The target was a nuclear transport factor 2 family protein from Ulvibacterium.

Target sequence: MKCLLAFLLVLPLWSQAQPVVSDGEREIMAFETAIENAVANGDINFLEKAYAENFVFTHGSGDAQNKQQWLSDVKKASEEGTYISRVVNAQNVTLGNGIAIIKGKTTISRKNKNPFWIKYTRIYKKDTEDWQLLSHLTTDHNYTD

Starting minibinder sequence: MKNFDDDDIQLIKYDIKEIPENSERLIEILESGDFDEDSIEEIQSIIKRIIKNIKVLIYILSQ

The two are predicted to dock like this:
Amino acid sequence: MKCLLAFLLVLPLWSQAQPVVSDGEREIMAFETAIENAVANGDINFLEKAYAENFVFTHGSGDAQNKQQWLSDVKKASEEGTYISRVVNAQNVTLGNGIAIIKGKTTISRKNKNPFWIKYTRIYKKDTEDWQLLSHLTTDHNYTD
Amino acid sequence: MKNFDDDDIQLIKYDIKEIPENSERLIEILESGDFDEDSIEEIQSIIKRIIKNIKVLIYILSQ
């Protein structure tokens, strides 16, 4: 009989339990979700507060928009009824010293068009008690499936 | 008639700009003359990325 014992020890710590998410991580993840909902719904009042004054939105193309240019586009999309939804699918959070970095993925659904996703890196800063989005950079996209 | 929204324009610009960048990287590898297993995998990956770029562009035009 061959000795087949080594198989036994590979074992049980493959528990891929969900990572522990701190209260700080949960807070910034919820804030990003609120931003995406606000973009989808054209909630300019929320976004005026959520974006830092020097906010920059950089598209995957390299085109960069300041806060007012980006808010103008959000308002235009709202007036045209562009978005059905913007759903955050994944967030990888790094927190420290009043800064949050999120590498995220969001699925964007538009009226009479196929949905697409974007991947991005965002930098948030905390001012006293409130988070603001300082920078967005789109790094990849494709259509869903 | 199809109307491109601001998202469509940014997607188009992204994928159009990537094609020549990937093509130049592919030429660099081919001119190096090094065709080991890692180089072949990188060539295949670059070609798949160019195919992705083209598929996205066609898809935008078809929606």
């Amino acid at each position: 009989m061959k000795c087949l014992l080594a198989f036994l020890l590979v074992l049980p710590l493959w528990s891929q339990a969900q990572p522990v998410v701190s209260d700080g991580e949960r807070e910034i993840m919820a804030f990003e979700t609120a931003i995406e909902n606000a973009v989808a719904n054209g909630d300019i009042n929320f976004l005026e507060k959520a974006y830092a004054e020097n906010f920059v939105f950089t598209h995957g193309s390299g085109d960069a928009q300041n806060k007012q240019q980006w808010l103008s586009d959000v308002k235009k999309a709202s007036e045209e009824g562009t978005y059905i939804s913007r759903v955050v699918n994944a967030q990888n959070v790094t927190l420290g010293n009043g800064i949050a970095i999120i590498k995220g993925k969001t699925t964007i659904s538009r009226k009479n068009k196929n949905p697409f996703w974007i991947k991005y890196t965002r930098i948030y800063k905390k001012d006293t008690e409130d988070w603001q989005l300082l920078s967005h950079l789109t790094t990849d996209h494709n259509y869903t499936d | 008639m199809k109307n491109f929204d601001d998202d469509d324009i940014q997607l188009i610009k992204y994928d159009i700009k990537e094609i020549p960048e990937n093509s130049e990287r592919l030429i660099e590898i081919l001119e190096s003359g090094d065709f080991d297993e890692d180089s072949i995998e990188e060539i295949q990956s670059i070609i798949k990325r160019i195919i992705k770029n083209i598929k996205v562009l066609i898809y935008i035009l078809s929606q």

Every structure and binding effect described here was predicted by computation, not measured.

## Candidate 1: positions 10 and 56

With Gln10Leu + Val56Tyr, predicted binding was far weaker than for the starting design, which remained the current lead. In the binder's first helix, Gln10 had hydrogen-bonded to target Ser61 and Asp63; in the second, Val56 had rested against target Tyr143. Leucine cannot form those bonds and tyrosine needs more room, but the complex was modelled too uncertainly to establish a cause.

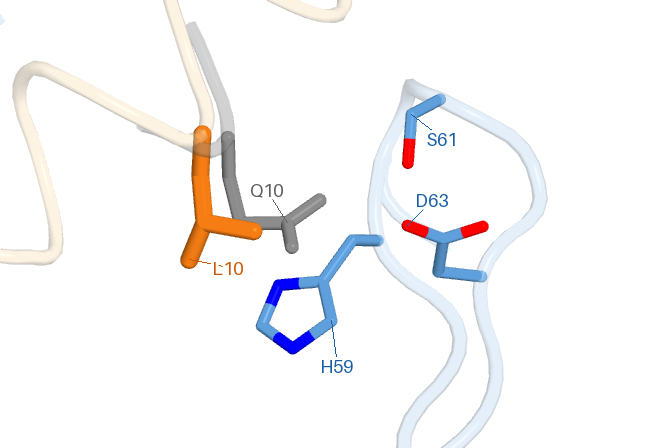
Gln10Leu near target His59, Ser61 and Asp63, with the old side chain gray, the new one orange and target residues blue. The close-ups each come from a single predicted structure, whose polar contacts are dashed; the text goes by what most predictions agree on, which may be fewer bonds.

## Candidate 2: positions 6 and 8

Asp6Thr + Asp8Ser performed about as well as the current lead in silico and was not adopted. Threonine removed a like-charge pairing with target Asp73, but also a salt bridge to target Lys76. Serine replaced salt bridges to target Arg110 and Lys113 with a hydrogen bond to Arg110. Gains and losses may have cancelled.

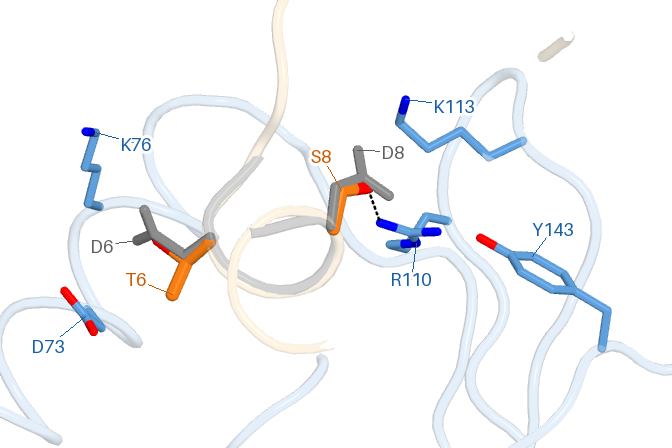
Asp6Thr + Asp8Ser with target Asp73, Lys76, Arg110 and Lys113.

## Candidate 3: positions 3 and 10

Asn3Glu + Gln10Phe was inferior by the score. Position 3, in the N-terminal loop, kept its backbone hydrogen bond to target Lys113. Phe10 lay against target His59 and Asp63 but lost glutamine's hydrogen bonds, suggesting that this polar patch needed a polar partner.

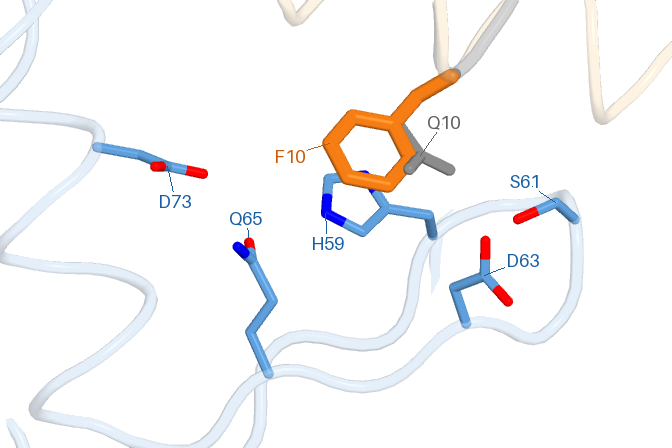
Gln10Phe beside target His59, Ser61 and Asp63.

## Candidate 4: positions 14 and 56

Tyr14Phe + Val56Asn outperformed the starting design in silico and became the current lead. Without its hydroxyl, the first-helix ring lost a hydrogen bond to the backbone of target Thr139, but now lay against Thr139 and Asp140 as well as Gly60 and His141. Asn56 retained contact with target Tyr143, and its amide added a hydrogen bond to Asn142. Either mutation could have supplied the gain.

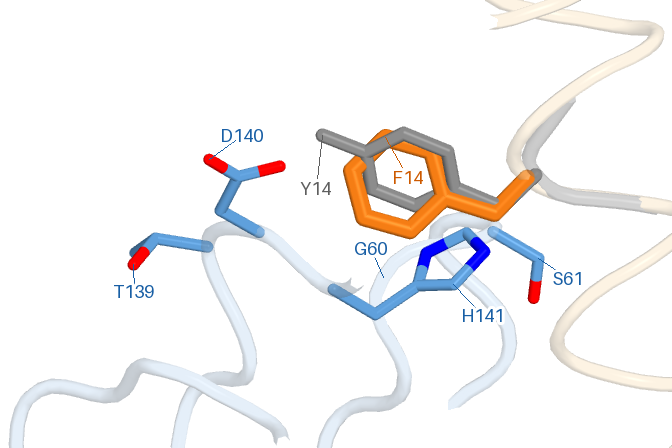
Tyr14Phe among target Gly60, Thr139, Asp140 and His141.

## Candidate 5: positions 7 and 17

Predicted binding was weaker with Asp7Ser + Lys17Arg, both in the first helix. The shorter serine still touched target Phe116 but lost its contact and hydrogen bond with Tyr83. Arg17 kept the bond to the backbone of target Ser61 and added a salt bridge to Asp63, so the loss at Tyr83 seemed the likelier cause.

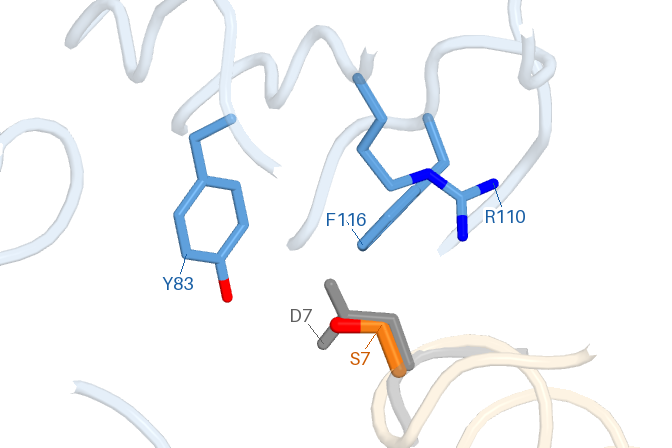
Asp7Ser near target Tyr83 and Phe116.

## Candidate 6: positions 5 and 8

The Asp5Ser + Asp8Glu candidate underperformed in silico. Glu8 preserved the salt bridges to target Arg110 and Lys113, whereas neutral Ser5, in the loop, lost its bridge to Arg110. Binder Asp7 also lost its packing against target Tyr83 and Phe116. The basic patch may have needed both acids, or the longer glutamate may have unsettled its neighbours.

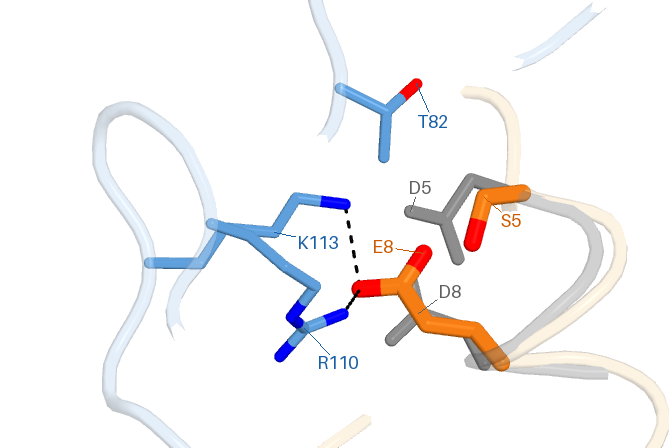
Asp5Ser + Asp8Glu facing target Arg110 and Lys113.

## Candidate 7: positions 4 and 11

Phe4Leu + Leu11Trp was expected to be a weaker binder. Loop position 4 only grazed target Lys113 in either form. Trp11 kept leucine's contacts with target Phe116, His141 and Tyr143 and extended to Asn142. The contacts did not explain the decline, although a rigid indole might have fitted poorly among these rings.

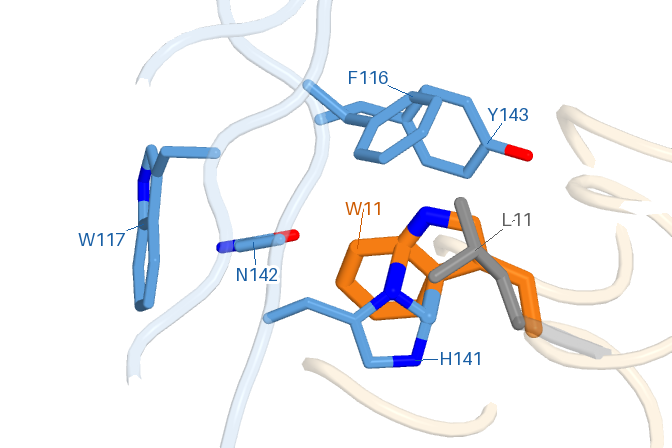
Leu11Trp against target Phe116, His141, Asn142 and Tyr143.

## Candidate 8: positions 6 and 12

Asp6Met + Ile12Met was superior by the score and was carried forward as the current lead. Met6, early in the first helix, gave up the salt bridge to target Lys76, but removed the repulsion with Asp73 and lay against Trp70. Since threonine had also removed the charge without a net gain, reaching the aromatic ring may have mattered. Position 12 made no lasting target contact before or after, though an indirect contribution remained possible.

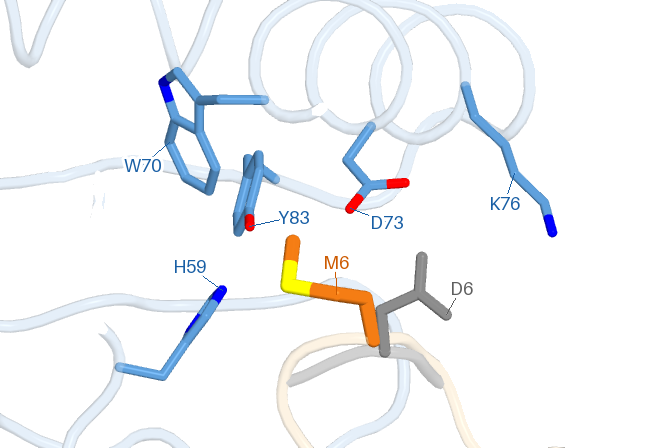
Asp6Met near target Trp70, Asp73 and Lys76.

## Candidate 9: positions 7 and 15

Asp7Phe + Asp15Glu underperformed the current lead in silico. Phe7 contacted target Tyr83, Arg110 and Phe116 but, like serine earlier, made no hydrogen bond to Tyr83. Glu15, in the first helix, retained its bond to target His141, while binder Met6 lost contact with Trp70. Added nonpolar surface apparently did not offset these losses.

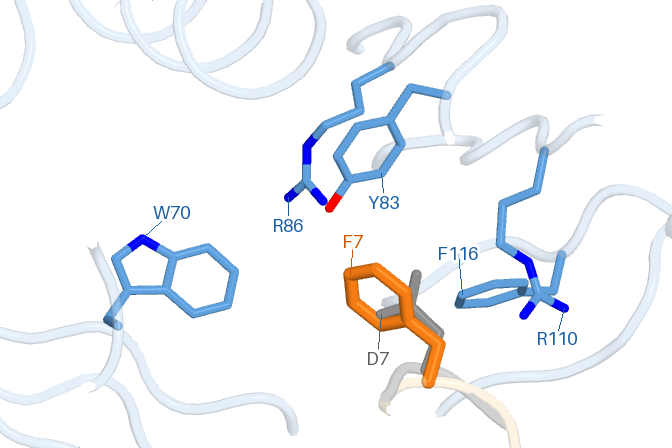
Asp7Phe among target Tyr83, Arg110 and Phe116.

## Candidate 10: positions 8 and 14

For Asp8Tyr + Phe14Asn, predicted binding was weaker. Tyr8 hydrogen-bonded to target Arg110 and touched Lys113 and Tyr143, but could form no salt bridges. Asn14 gained a hydrogen bond to target His141 while losing contact with Asp140. Because removing the charge at position 8 had been tolerated earlier, the missing ring at position 14 was a plausible cause.

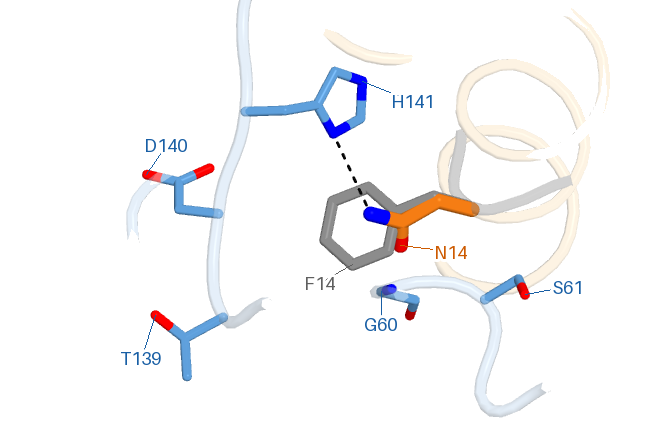
Phe14Asn beside target Gly60, Ser61, Asp140 and His141.

## Candidate 11: positions 5 and 60

Asp5Ala + Ile60Tyr was markedly inferior by the score. Alanine, like serine, forfeited the salt bridge to target Arg110. Late in the second helix, Ile60 had only brushed target Tyr143; tyrosine pressed against it and hydrogen-bonded to His141. Binder Lys52 also lost its salt bridge to target Asp140, hinting that the larger ring disturbed the helix's placement.

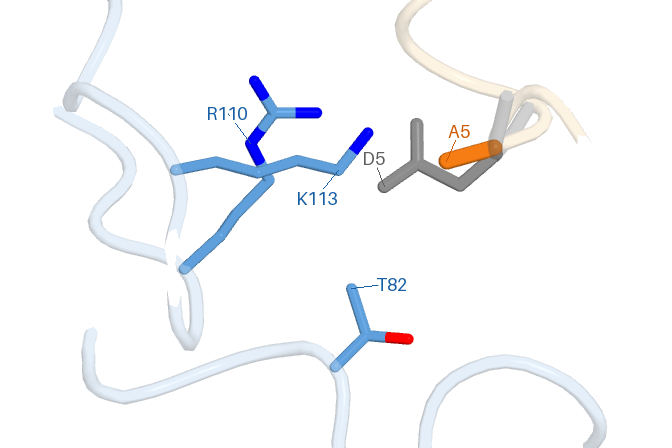
Asp5Ala near target Arg110 and Lys113.

## Candidate 12: positions 10 and 49

Gln10Arg + Arg49Lys was expected to bind more weakly. Arg10 formed a hydrogen bond to target Gln65 and a salt bridge to Asp73, but abandoned Ser61 and Asp63, so polarity alone did not reproduce glutamine's fit. In the second helix, Lys49 lost arginine's salt bridge to target Asp140 despite keeping the charge, perhaps because of its shorter reach.

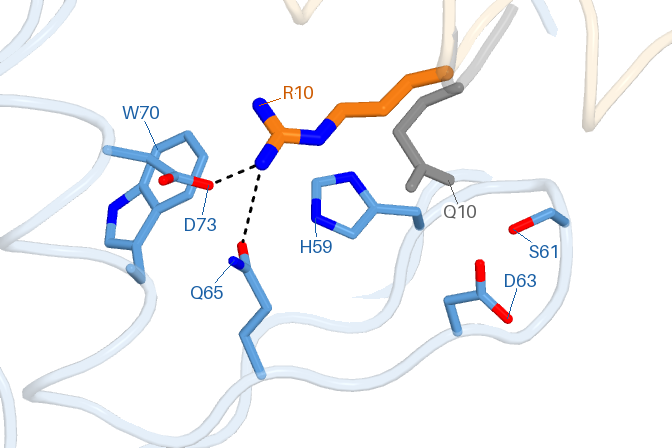
Gln10Arg with target Ser61, Asp63, Gln65 and Asp73.

## Candidate 13: positions 14 and 56

Phe14Tyr + Asn56Ile proved inferior by the score. Tyrosine recovered its hydrogen bond to the backbone of target Thr139, while isoleucine touched His141, Asn142 and Tyr143 without bonding to Asn142. This roughly reversed candidate 4, and again left the two positions' effects unseparated.

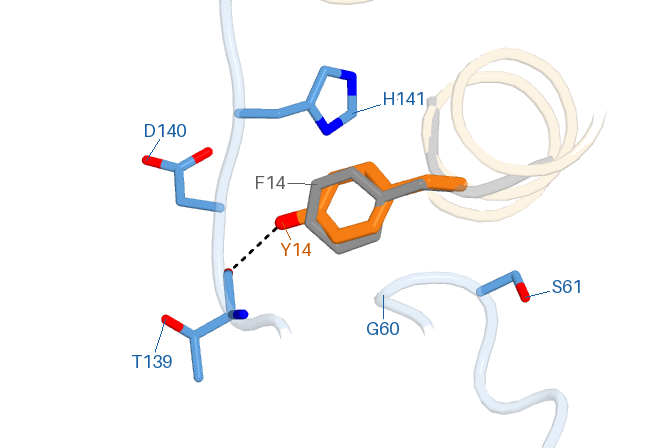
Phe14Tyr against target Gly60, Thr139 and His141.

## Candidate 14: positions 13 and 56

Predicted binding was much weaker with Lys13Met + Asn56Leu. In the first helix, Met13 still touched target Ser61 but lost the salt bridge to Asp63. Leu56 lost both the hydrogen bond to target Asn142 and the contact with Tyr143. Removing polar links from both helices at once may explain the size of the drop.

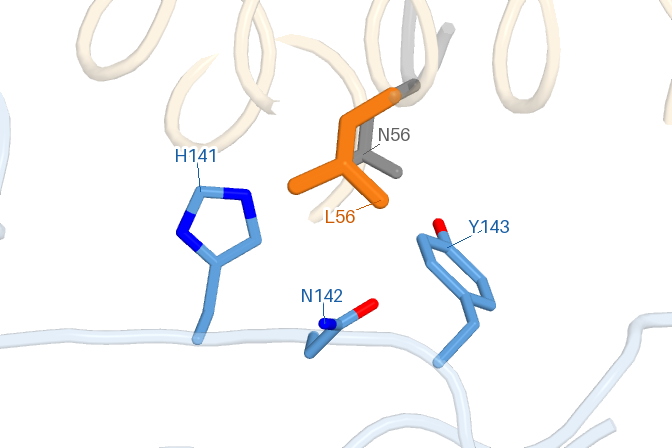
Asn56Leu beside target His141, Asn142 and Tyr143.

## Candidate 15: positions 14 and 15

Phe14Met + Asp15Glu underperformed by a wide margin in silico. Met14 touched the same target residues as phenylalanine, and Glu15 still hydrogen-bonded to target His141. However, binder Arg49 and Lys52 both lost their salt bridges to target Asp140. The rigid ring or the shorter acid may have helped hold that arrangement together.

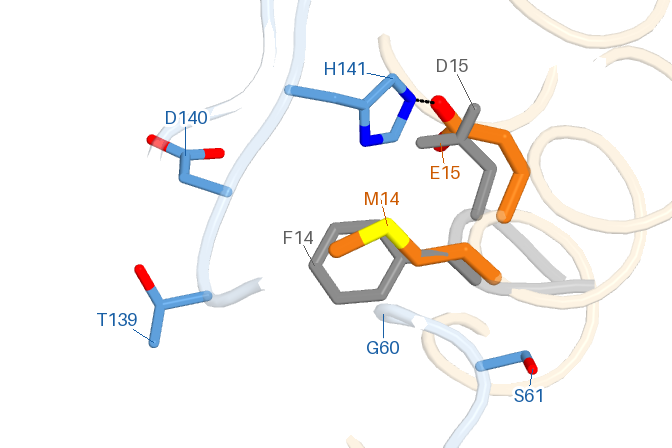
Phe14Met + Asp15Glu near target Gly60, Ser61, Asp140 and His141.

## Candidate 16: positions 11 and 60

Leu11Met + Ile60Thr was expected to be a stronger binder and became the current lead. Met11 retained contact with target Phe116, His141 and Tyr143, where its flexibility may have eased the fit. Thr60 turned a marginal contact with Tyr143 into a hydrogen bond without adding bulk. This was the more visible gain, although neither mutation was tested alone.

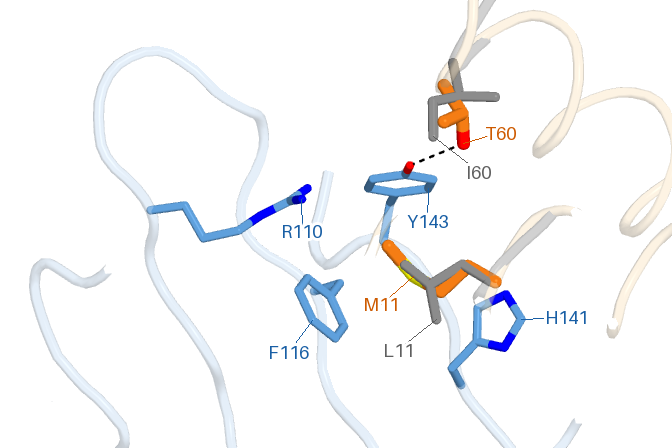
Leu11Met + Ile60Thr with target Phe116, His141 and Tyr143.

## Candidate 17: positions 3 and 14

With Asn3Trp + Phe14Trp, predicted binding was weaker. The backbone bond from position 3 to target Lys113 persisted. Trp14 spread onto target Ser61, Thr138 and Asp140, while binder Met6 lost contact with target His59. The larger ring may have shifted the first helix, though the contacts gave no firm explanation.

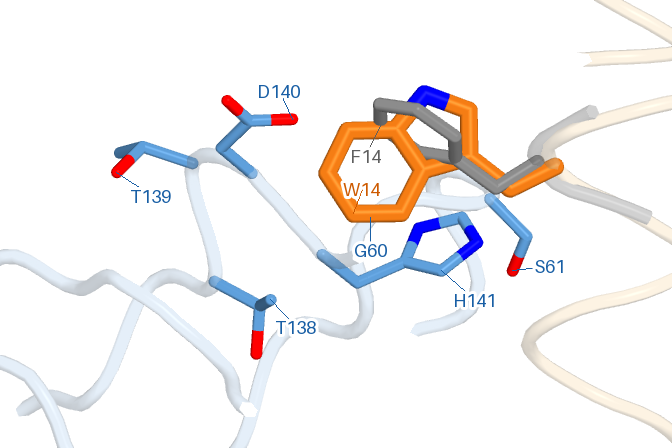
Phe14Trp among target Gly60, Ser61, Thr138, Asp140 and His141.

## Candidate 18: positions 15 and 49

Asp15Thr + Arg49His was inferior by the score. Thr15 lost the hydrogen bond to target His141, and the short, largely neutral His49 lost the salt bridge to Asp140. Binder Lys52 also disengaged from target residues 140 to 142, suggesting that these polar contacts supported one another.

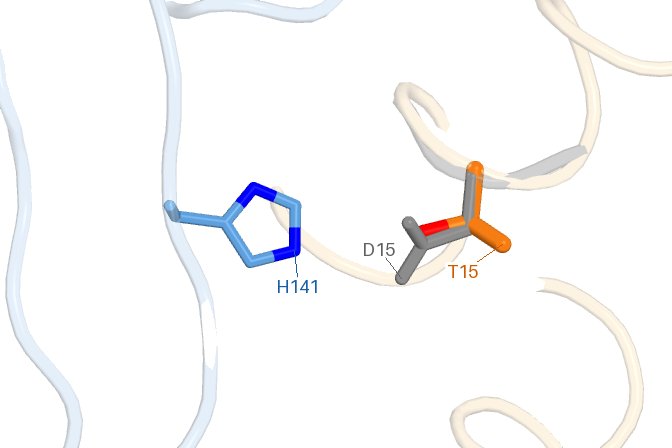
Asp15Thr beside target His141.

## What the predictions favored

Candidate 16 was the best design overall, far superior to the start by the score and with a confidently modelled interface. It carried Asp6Met + Leu11Met + Ile12Met + Tyr14Phe + Val56Asn + Ile60Thr.

Final sequence: MKNFDMDDIQMMKFDIKEIPENSERLIEILESGDFDEDSIEEIQSIIKRIIKNIKNLIYTLSQ

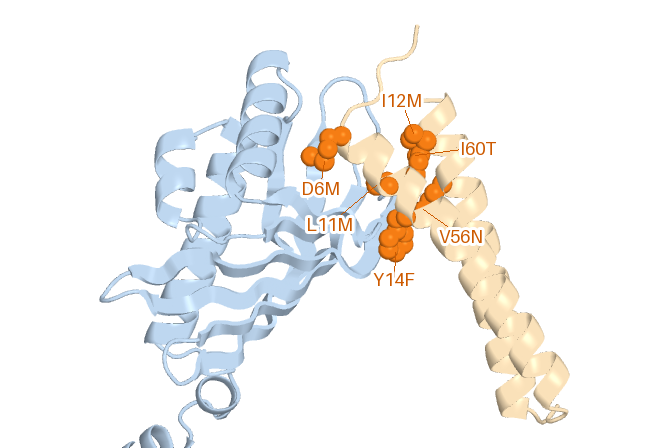
The final complex, with the target pale blue, the binder pale orange and the mutated side chains as orange spheres.

Because mutations came in pairs, individual preferences remained inferences. The predictions favored a nonpolar core on the binder's first helix: methionine at 6 near target Trp70, methionine at 11 against Phe116, His141 and Tyr143, and phenylalanine at 14 between Gly60 and His141.

Around this core, they favored closely matched polar side chains. Binder Asp5 and, less critically, Asp8 faced target Arg110 and Lys113; Asp7 bonded to target Tyr83, and Asp15 to His141. Binder Gln10 and Lys13 engaged the target's Ser61 and Asp63 patch. On the second helix, Arg49 and Lys52 paired with target Asp140, while the small polar Asn56 and Thr60 bonded to target Asn142 and Tyr143, respectively.

The predictions disfavored tryptophan at binder positions 11 and 14, a nonaromatic residue at 14, bulky side chains at 56 and 60, and replacements at 5, 7, 10, 13 or 49 that broke the existing polar links. Touching more of the target was not enough to strengthen predicted binding.